Interviewer: What surface of the target does this antibody Fv cover?

Designer: The target is carbon monoxide dehydrogenase subunit G from Bacteroidota, and the Fv covers an early helical stretch rich in charged residues, the loop after it, and the final helix. All structures and outcomes here are computed, with no experimental check.

Interviewer: The target sequence is: MKIKGNYTLSTTPEIFWQMVMDPDVLEKVTPGIKELKALSPDNYEALSEVKVGPVRGNFKGNLSIKDKVEQEGCTLVIDQKSKMGNVIAEIVMTLAPEGEGQTKVEYTGEAKMSGTLASMGQRIMSGVVSTLSKQFFKSMEAEIAARKA

The starting design is: VH: QVQLVQSGAEVKKPGASVKVSCKASGYTFTDSTMHWVRQAPGQGLEWMGTIRGSSGKTNYAQKFQGRVSMTRDTSTSTVYMELSSLRYEDTAVYYCARRLREPTGGFGPKPTYGLGYWGQGTLVTVSS VL: QSVLTQPASVSGSPGQSITISCTGTSSNIGGIGIVSWYQQHPGKAPKLMIYENSKRPSGVSSRFSGSKSGNTASLTISGLQAEDEADYYCFSYVNSSYRVFGGGTKLTVL

Folding the sequences together gives this model.
């Protein structure tokens, strides 16, 4: 499954980078997340509960960050397990200034799913990913607003 | 109802250690971070650190690095704060506190940056 | 001595509005720091009055309001009442390892 999107945030690349690298911020803004357990630098065990359309259940697995270039981008490596199946993904995220006080976040990647998740098909799973992405960026804008006040 | 019940007052000598407990009820212990805050007599509040209920991961204020140890027991929903090499200036009321959580659209409650729930406090007196 | 500066005391008469300031630096309030405010009566645990700069917890009177601008956060209490007489602390969350209380302000209601 291909993943592609972008979002323009009302903050600078510097502030956004500080926020997404703070585990307390990630725990707050990531939909369904219950805990990010640090295993080592840039390597986490994520515990989450998802309730989006037909996708319902607990997910547990690794989240790691590689290829970091401060304030410019990184690669997210995702390996999550659930009773509905597994998700393995690599997502390249890039940041660039866009106009005054704004940052364009672009992301591209590929996800591989197994079990019930795979049998739901690309249309249903694309809708689930879209919902989770919208919630993440909505929550991120709320965090930005709290810091700009 | 969220409740945080702390162990009783303690008297210790300089150089000793003290271990204060905080028993939580009324919420899922493993979904929460516990904060420790102290207050010396006639003084202000001082943040000491945190422990995550599920992982036991700790973060300590720089001032207490090397002297403080926070642990938890998930079977009893209890967090412990141990302060070693006690000095007279460590005489204080020690509070445990938990972040306020609030509902967010379609998902369960999320933590905030506010300390919404507090234990009753534990007086630790350091005297010879 | 705290890096967040509050006046040692503030006073007001019943019915007045008062403001308690909390001044930091670009490393906390003036930057990415997020502020909460706590009320403490003698012998009692602190009570959360304002979180995330301006939000009120359930059960806190709308007479309490918070704001943040530049390096300064402010707690405003309108319609001052006798029970508002207490100590007040600001608290700044900066990141997982850096959180700090202000020195505190004693509010006296005359």
């Amino acid at each position: 499954m291909k993943i592609k999107g972008n979002y323009t945030l009302s903050t600078t690349p510097e502030i956004f980078w500080q926020m997404v690298m703070d585990p307390d911020v990630l725990e707050k803004v990531t939909p369904g997340i219950k805990e990010l357990k640090a295993l080592s630098p840039d390597n986490y065990e994520a515990l989450s509960e998802v309730k989006v359309g037909p996708v319902r259940g607990n997910f547990k697995g690794n989240l790691s960050i590689k290829d970091k270039v401060e304030q410019e981008g990184c690669t997210l490596v995702i390996d999550q397990k659930s009773k509905m199946g597994n998700v393995i993904a690599e997502i390249v995220m890039t940041l660039a200034p866009e106009g005054e006080g704004q940052t364009k976040v672009e992301y591209t990647g590929e996800a591989k799913m197994s079990g019930t998740l795979a049998s739901m098909g690309q249309r249903i799973m694309s809708g689930v990913v879209s919902t989770l992405s919208k919630q993440f960026f909505k929550s991120m804008e709320a965090e930005i607003a709290a810091r700009k006040a | 109802q969220v409740q945080l019940v702390q162990s009783g007052a303690e008297v210790k000598k300089p150089g000793a250690s003290v271990k204060v407990s905080c028993k939580a009820s009324g919420y899922t212990f493993t979904d929460s971070t516990m904060h420790w805050v102290r207050q010396a007599p006639g003084q202000g509040l001082e943040w000491m650190g945190t422990i995550r209920g599920s992982s036991g991961k700790t973060n300590y204020a720089q001032k207490f690095q090397g002297r403080v140890s926070m642990t938890r027991d998930t079977s009893t929903s209890t967090v412990y704060m141990e302060l070693s090499s006690l000095r007279y200036e460590d005489t204080a009321v020690y509070y445990c506190a938990r972040r306020l959580r609030e509902p967010t659209g379609g998902f369960g409650p999320k933590p905030t940056y506010g300390l919404g729930y507090w234990g009753q406090g534990t007086l630790v007196t350091v005297s010879s | 001595q705290s890096v967040l500066t509050q006046p040692a005391s503030v006073s007001g008469s019943p019915g007045q509005s008062i403001t308690i300031s909390c001044t930091g630096t670009s490393s906390n309030i003036g930057g990415i720091g997020i502020v909460s405010w706590y009320q403490q009566h003698p012998g009692k645990a602190p009570k959360l009055m304002i979180y995330e700069n301006s939000k009120r917890p359930s059960g806190v009177s709308s007479r309490f309001s918070g704001s943040k601008s530049g390096n300064t956060a402010s707690l405003t209490i309108s319609g001052l009442q006798a029970e508002d007489e207490a100590d007040y602390y600001c608290f700044s969350y900066v990141n997982s390892s850096y959180r700090v209380f202000g020195g505190g302000t004693k509010l006296t209601v005359l």

How do they meet?

Designer: Numbering runs sequentially along each chain, and residues without VH or VL belong to the target. VH Arg52, VH Arg99 and VL Arg99 form salt bridges with the acidic pair Asp24 and Glu27. CDR-H3 lies over Lys28, and CDR-L1 meets Ala146 and Arg147.

Interviewer: Take tryptophan in place of VH Thr112, a CDR-H3 residue that only grazes Lys28.

Designer: Predicted binding is much weaker, with no reliable pose. The loop may lack room for a large ring here.

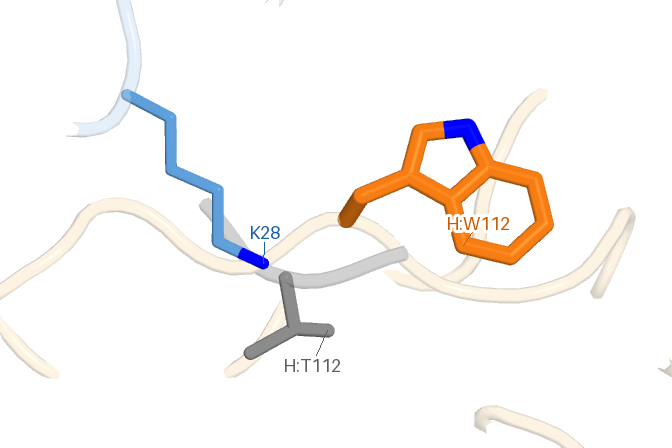
Tryptophan in place of VH Thr112 near Lys28, with the old side chain gray, the new one orange and target residues blue. Only one of the repeated predictions is pictured each time, with dashes for its possible hydrogen bonds; the discussion ignores those that don't recur across predictions.

Interviewer: VH Lys110 hydrogen-bonds to the backbone of Lys28 and Thr30. What about phenylalanine in its place?

Designer: The calculation disfavors it and cannot place the Fv with confidence. Phenylalanine has no donor for those backbone carbonyls, which probably matters.

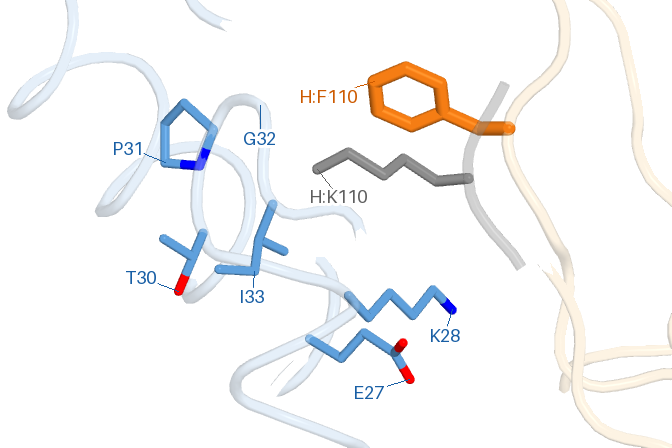
Phenylalanine in place of VH Lys110, overlaid on the earlier pose near Lys28 and Thr30.

Interviewer: And aspartate in place of the same lysine?

Designer: Predicted binding is much weaker, again without a dependable pose. Aspartate cannot donate those bonds either, and its charge is likely repelled by the carbonyls and nearby Glu27.

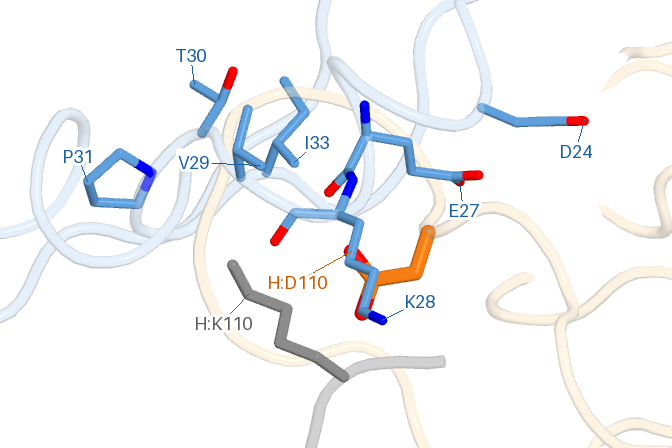
Aspartate in place of VH Lys110, overlaid on the earlier pose near Glu27, Lys28 and Thr30.

Interviewer: What about leucine in place of VH Pro111, which brushes Lys28?

Designer: It is strongly disfavored, and no trustworthy pose emerges. So slight an original contact does not explain the loss.

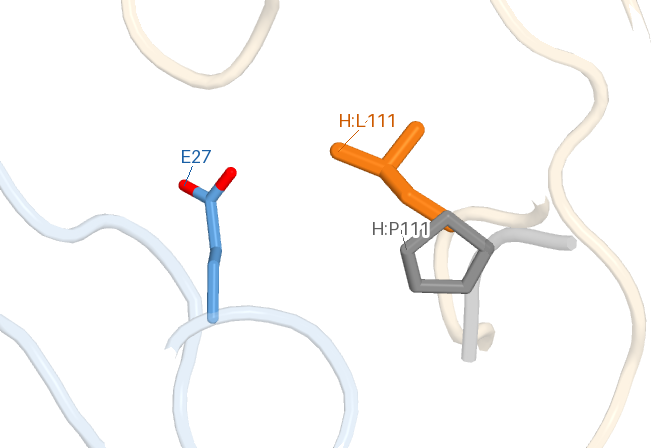
Leucine in place of VH Pro111, shown with Glu27.

Interviewer: In CDR-H2, VH Ser55 has no steady contact. How does glutamine fare in its place?

Designer: Predicted binding is stronger, making this the best design so far. The glutamine rests against Leu39, while VH Arg52 gains Pro23 and VH Lys57 gains Ala38. The longer side chain seems to reach a strand that serine cannot.

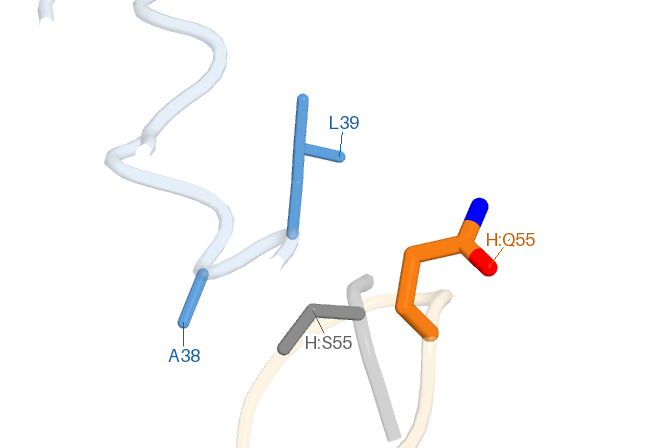
Glutamine in place of VH Ser55 near Ala38 and Leu39, with the old binder overlaid on the new pose.

Interviewer: On that design, take methionine in place of VH Lys57, which touches Ala38, and glutamine in place of VH Pro111, which skims Glu27 and Lys28.

Designer: The calculation strongly disfavors the pair. Methionine meets Ser40 and Pro41, and glutamine hardly reaches Glu27. VH Arg99 loses its bridge to Glu27, and VH Tyr113 leaves Lys28. CDR-H3 may be unsettled, but neither mutation can be blamed alone.

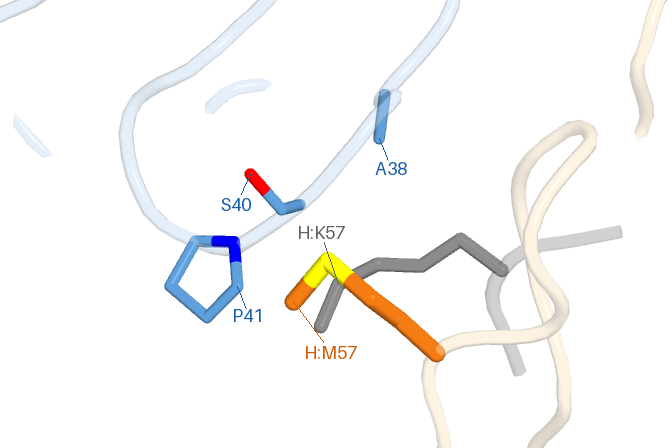
Methionine in place of VH Lys57, shown with Ala38, Ser40 and Pro41.

Interviewer: VH Tyr113 lies against Lys28 and Glu143 and hydrogen-bonds to Glu143 and Arg147. VL Ile34 sits on Ala146 and Arg147. What about proline in place of the tyrosine and glutamine in place of the isoleucine?

Designer: Predicted binding is far weaker, and the pose is uncertain. Losing the ring, its hydroxyl and a nonpolar contact together plausibly loosens the hold on the final helix.

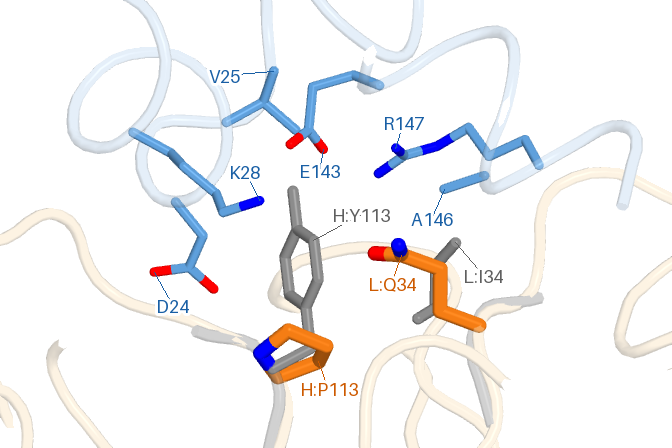
Proline in place of VH Tyr113 and glutamine in place of VL Ile34, overlaid on the earlier pose near Lys28, Glu143, Ala146 and Arg147.

Interviewer: Consider tyrosine in place of VH Phe107, which touches Pro31, Gly32 and Gln135, with lysine in place of VL Asn53, which bonds to the backbone of Ala146.

Designer: The calculation favors this mutant, and both mutations carry forward. Tyrosine hydrogen-bonds to Gln135, and lysine to the backbone of Ala145 and Lys148. A positive charge generally suits the exposed carbonyls at a helix end, though either mutation could be responsible. VH Ser54 also gains bonds to Glu35, while VH Arg99 loses its salt bridges.

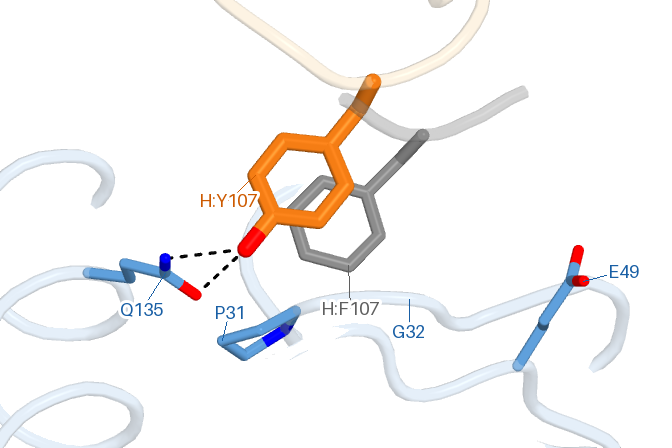
Tyrosine in place of VH Phe107, shown with Pro31, Gly32, Glu49 and Gln135.

Interviewer: VH Ser54 now hydrogen-bonds to Glu35 and Lys37. What does glutamine do in its place?

Designer: Predicted binding weakens. Only the backbone bond to Glu35 survives at that position, suggesting that the short hydroxyl fits where a longer amide overshoots.

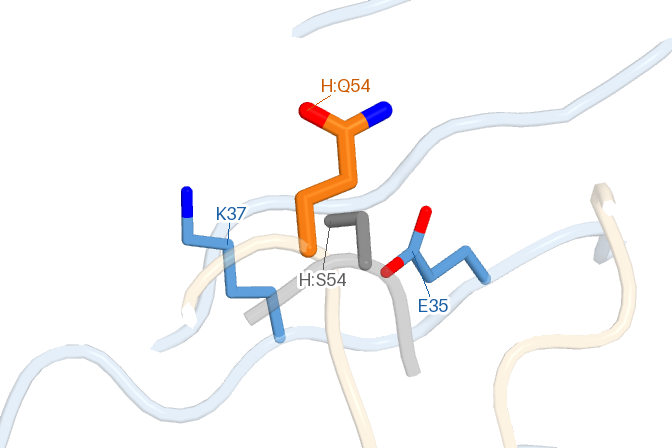
Glutamine in place of VH Ser54, shown with Glu35 and Lys37.

Interviewer: VH Arg52 bridges to Asp24 and Glu27. VL Ile32 touches Ile15 and Gln18, with a backbone bond to Arg147. What about glutamine in place of the arginine and tyrosine in place of the isoleucine?

Designer: That mutant is heavily disfavored and has no convincing pose. Lost charge pairing, crowding by the ring, or both could account for it.

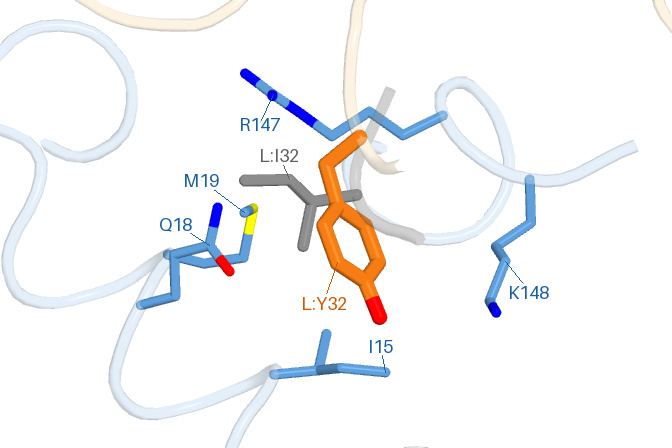
Tyrosine in place of VL Ile32, shown with Ile15, Gln18, Met19 and Arg147.

Interviewer: How about tryptophan in place of VH Pro111, which grazes Lys28, with histidine in place of VL Ser96, a CDR-L3 residue just reaching Asp22 and Asp24?

Designer: Predicted binding is stronger, and this becomes the best design so far. Tryptophan lies against Asp24 and Lys28, and histidine against Pro23 and Asp24. The flat rings apparently turn glancing contacts into broad ones, although their shares cannot be separated here.

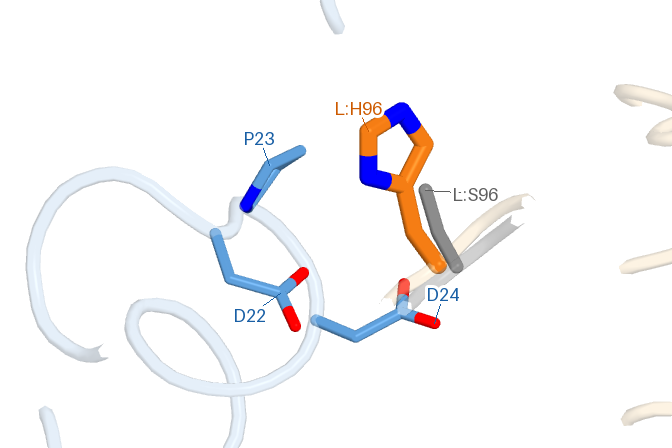
Histidine in place of VL Ser96, shown with Asp22, Pro23 and Asp24.

Interviewer: What about methionine in place of VL Ile34, still on Ala146 and Arg147?

Designer: The calculation strongly disfavors it. Methionine touches the same residues, but VL Glu52 leaves Ala146 and VH Ser54 loses a bond to Glu35. VH Arg99 regains its salt bridges, to no net benefit. Isoleucine's branched shape may set how the Fv sits.

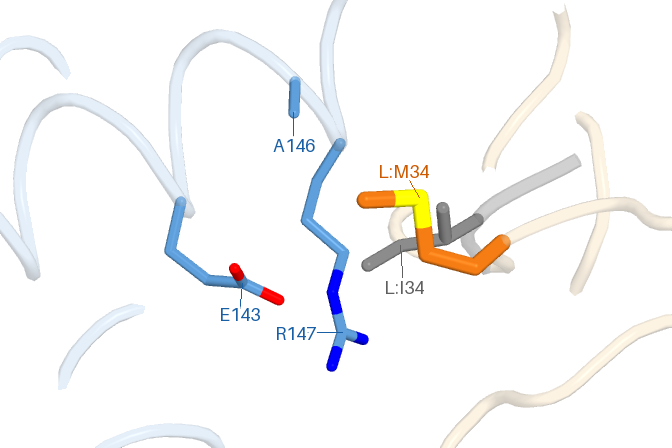
Methionine in place of VL Ile34, shown with Glu143, Ala146 and Arg147.

Interviewer: And phenylalanine in place of that isoleucine?

Designer: Again predicted binding is far weaker. The ring keeps both partners, but the same two contacts are lost elsewhere, and VH Trp111 comes off Lys28. Being nonpolar appears insufficient without the compact shape.

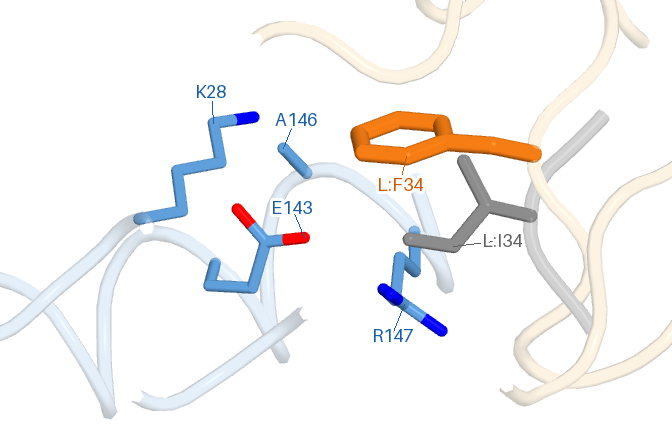
Phenylalanine in place of VL Ile34, shown with Lys28, Glu143, Ala146 and Arg147.

Interviewer: VL His96 rests on Pro23 and Asp24. What happens with proline in its place?

Designer: Predicted binding is about unchanged, so histidine stays. Proline contacts Asp22 and Asp24, suggesting that the imidazole is not essential.

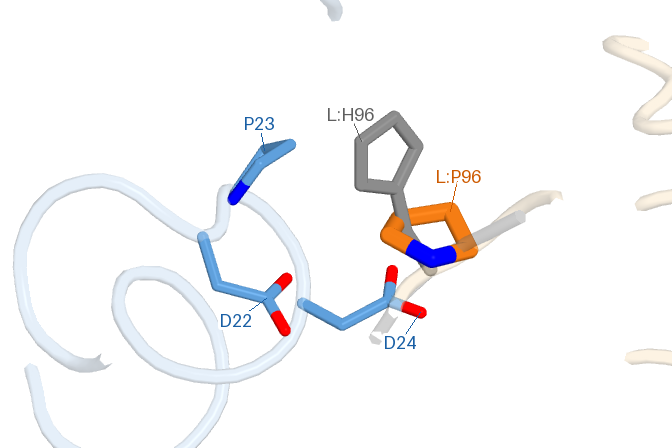
Proline in place of VL His96, shown with Asp22, Pro23 and Asp24.

Interviewer: And proline in place of VL Gly31, which has only faint contact with Ile15 and Arg147?

Designer: The calculation favors it, giving a new best design so far. Proline settles against Ile15, probably adding nonpolar contact and perhaps stiffening CDR-L1.

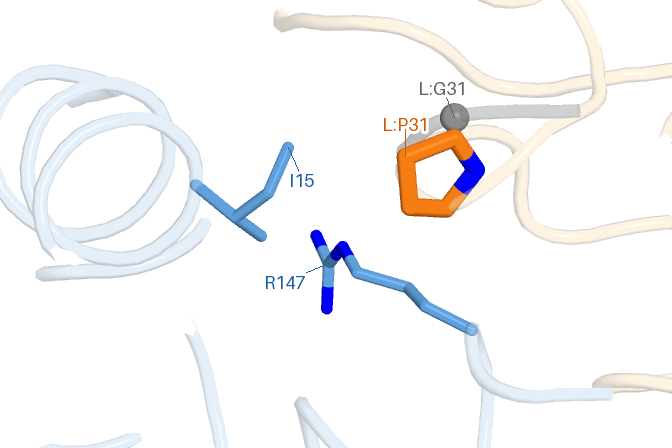
Proline in place of VL Gly31, shown with Ile15 and Arg147.

Interviewer: Take glycine in place of both VH Gln55, now against Lys37, and VL Pro31, against Ile15.

Designer: Predicted binding is weaker. The VH glycine scarcely reaches Glu35, and the VL glycine only skims Ile15 and Arg147. Both positions likely benefit from a side chain, as their earlier single mutations suggest.

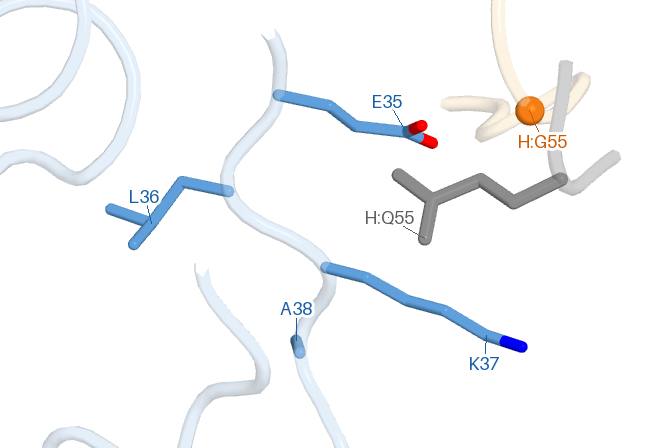
Glycine in place of VH Gln55, shown with Glu35, Leu36, Lys37 and Ala38.

Interviewer: What about tyrosine in place of VH Gln55, on Lys37, with serine in place of VL His96, which touches Pro23 and Asp24 and has a backbone bond to Asp22?

Designer: The calculation is essentially indifferent, so neither is kept. Tyrosine lies along Glu35 and Lys37 and bonds to the backbone of Ala38, while serine touches only Asp24. A gain may offset a loss, or both positions may be tolerant.

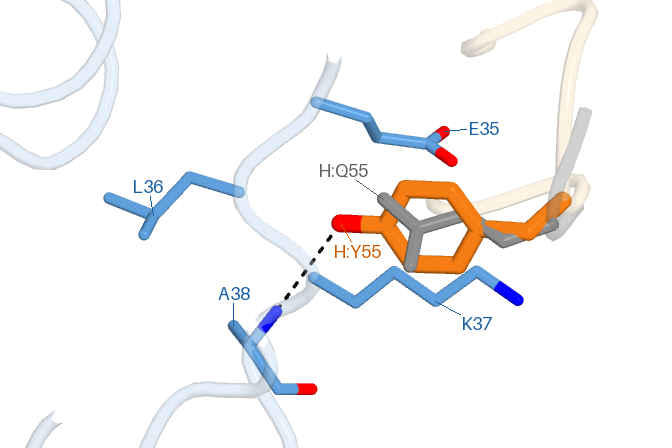
Tyrosine in place of VH Gln55, shown with Glu35, Lys37 and Ala38.

Interviewer: Which design comes out best overall?

Designer: The one with VH Gln55, VH Tyr107, VH Trp111, VL Pro31, VL Lys53 and VL His96. Its modelled interface is confident, and its predicted binding is far stronger than at the start.

Its sequence is: VH: QVQLVQSGAEVKKPGASVKVSCKASGYTFTDSTMHWVRQAPGQGLEWMGTIRGSQGKTNYAQKFQGRVSMTRDTSTSTVYMELSSLRYEDTAVYYCARRLREPTGGYGPKWTYGLGYWGQGTLVTVSS VL: QSVLTQPASVSGSPGQSITISCTGTSSNIGPIGIVSWYQQHPGKAPKLMIYEKSKRPSGVSSRFSGSKSGNTASLTISGLQAEDEADYYCFSYVNHSYRVFGGGTKLTVL

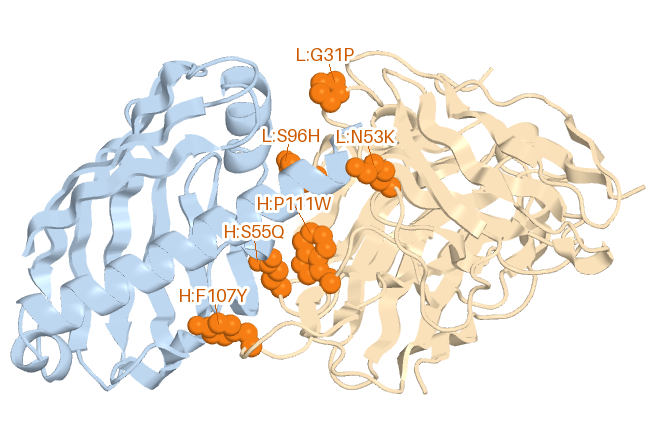
The final complex, with the target pale blue, the binder pale orange and side chains that differ from the start as orange spheres.

Interviewer: So what does this target want from a binder?

Designer: Around Asp22, Asp24 and Glu27, the predictions favor positive charges and hydrogen-bond donors, supplied by VH Arg52, VL Arg99 and VL Tyr93. They favor VH Lys110 at the backbone of Lys28, and the best design covers that residue's side chain with the rings of VH Trp111 and VH Tyr113, which also bond to Glu27 and Glu143 respectively.

The final helix suits compact, branched VL Ile34, with VL Lys53 at its end, and Ile15 suits nonpolar VL Pro31 and VL Ile32. Along the strand, the predictions favor a small hydroxyl at VH 54 and a longer side chain at VH 55, while VL 96 looks tolerant.

They argue against replacing VH Lys110 with an acid or a nonpolar ring, and against tryptophan at VH 112, leucine at VH 111, or methionine or phenylalanine at VL 34. Extra salt bridges alone do not ensure stronger predicted binding.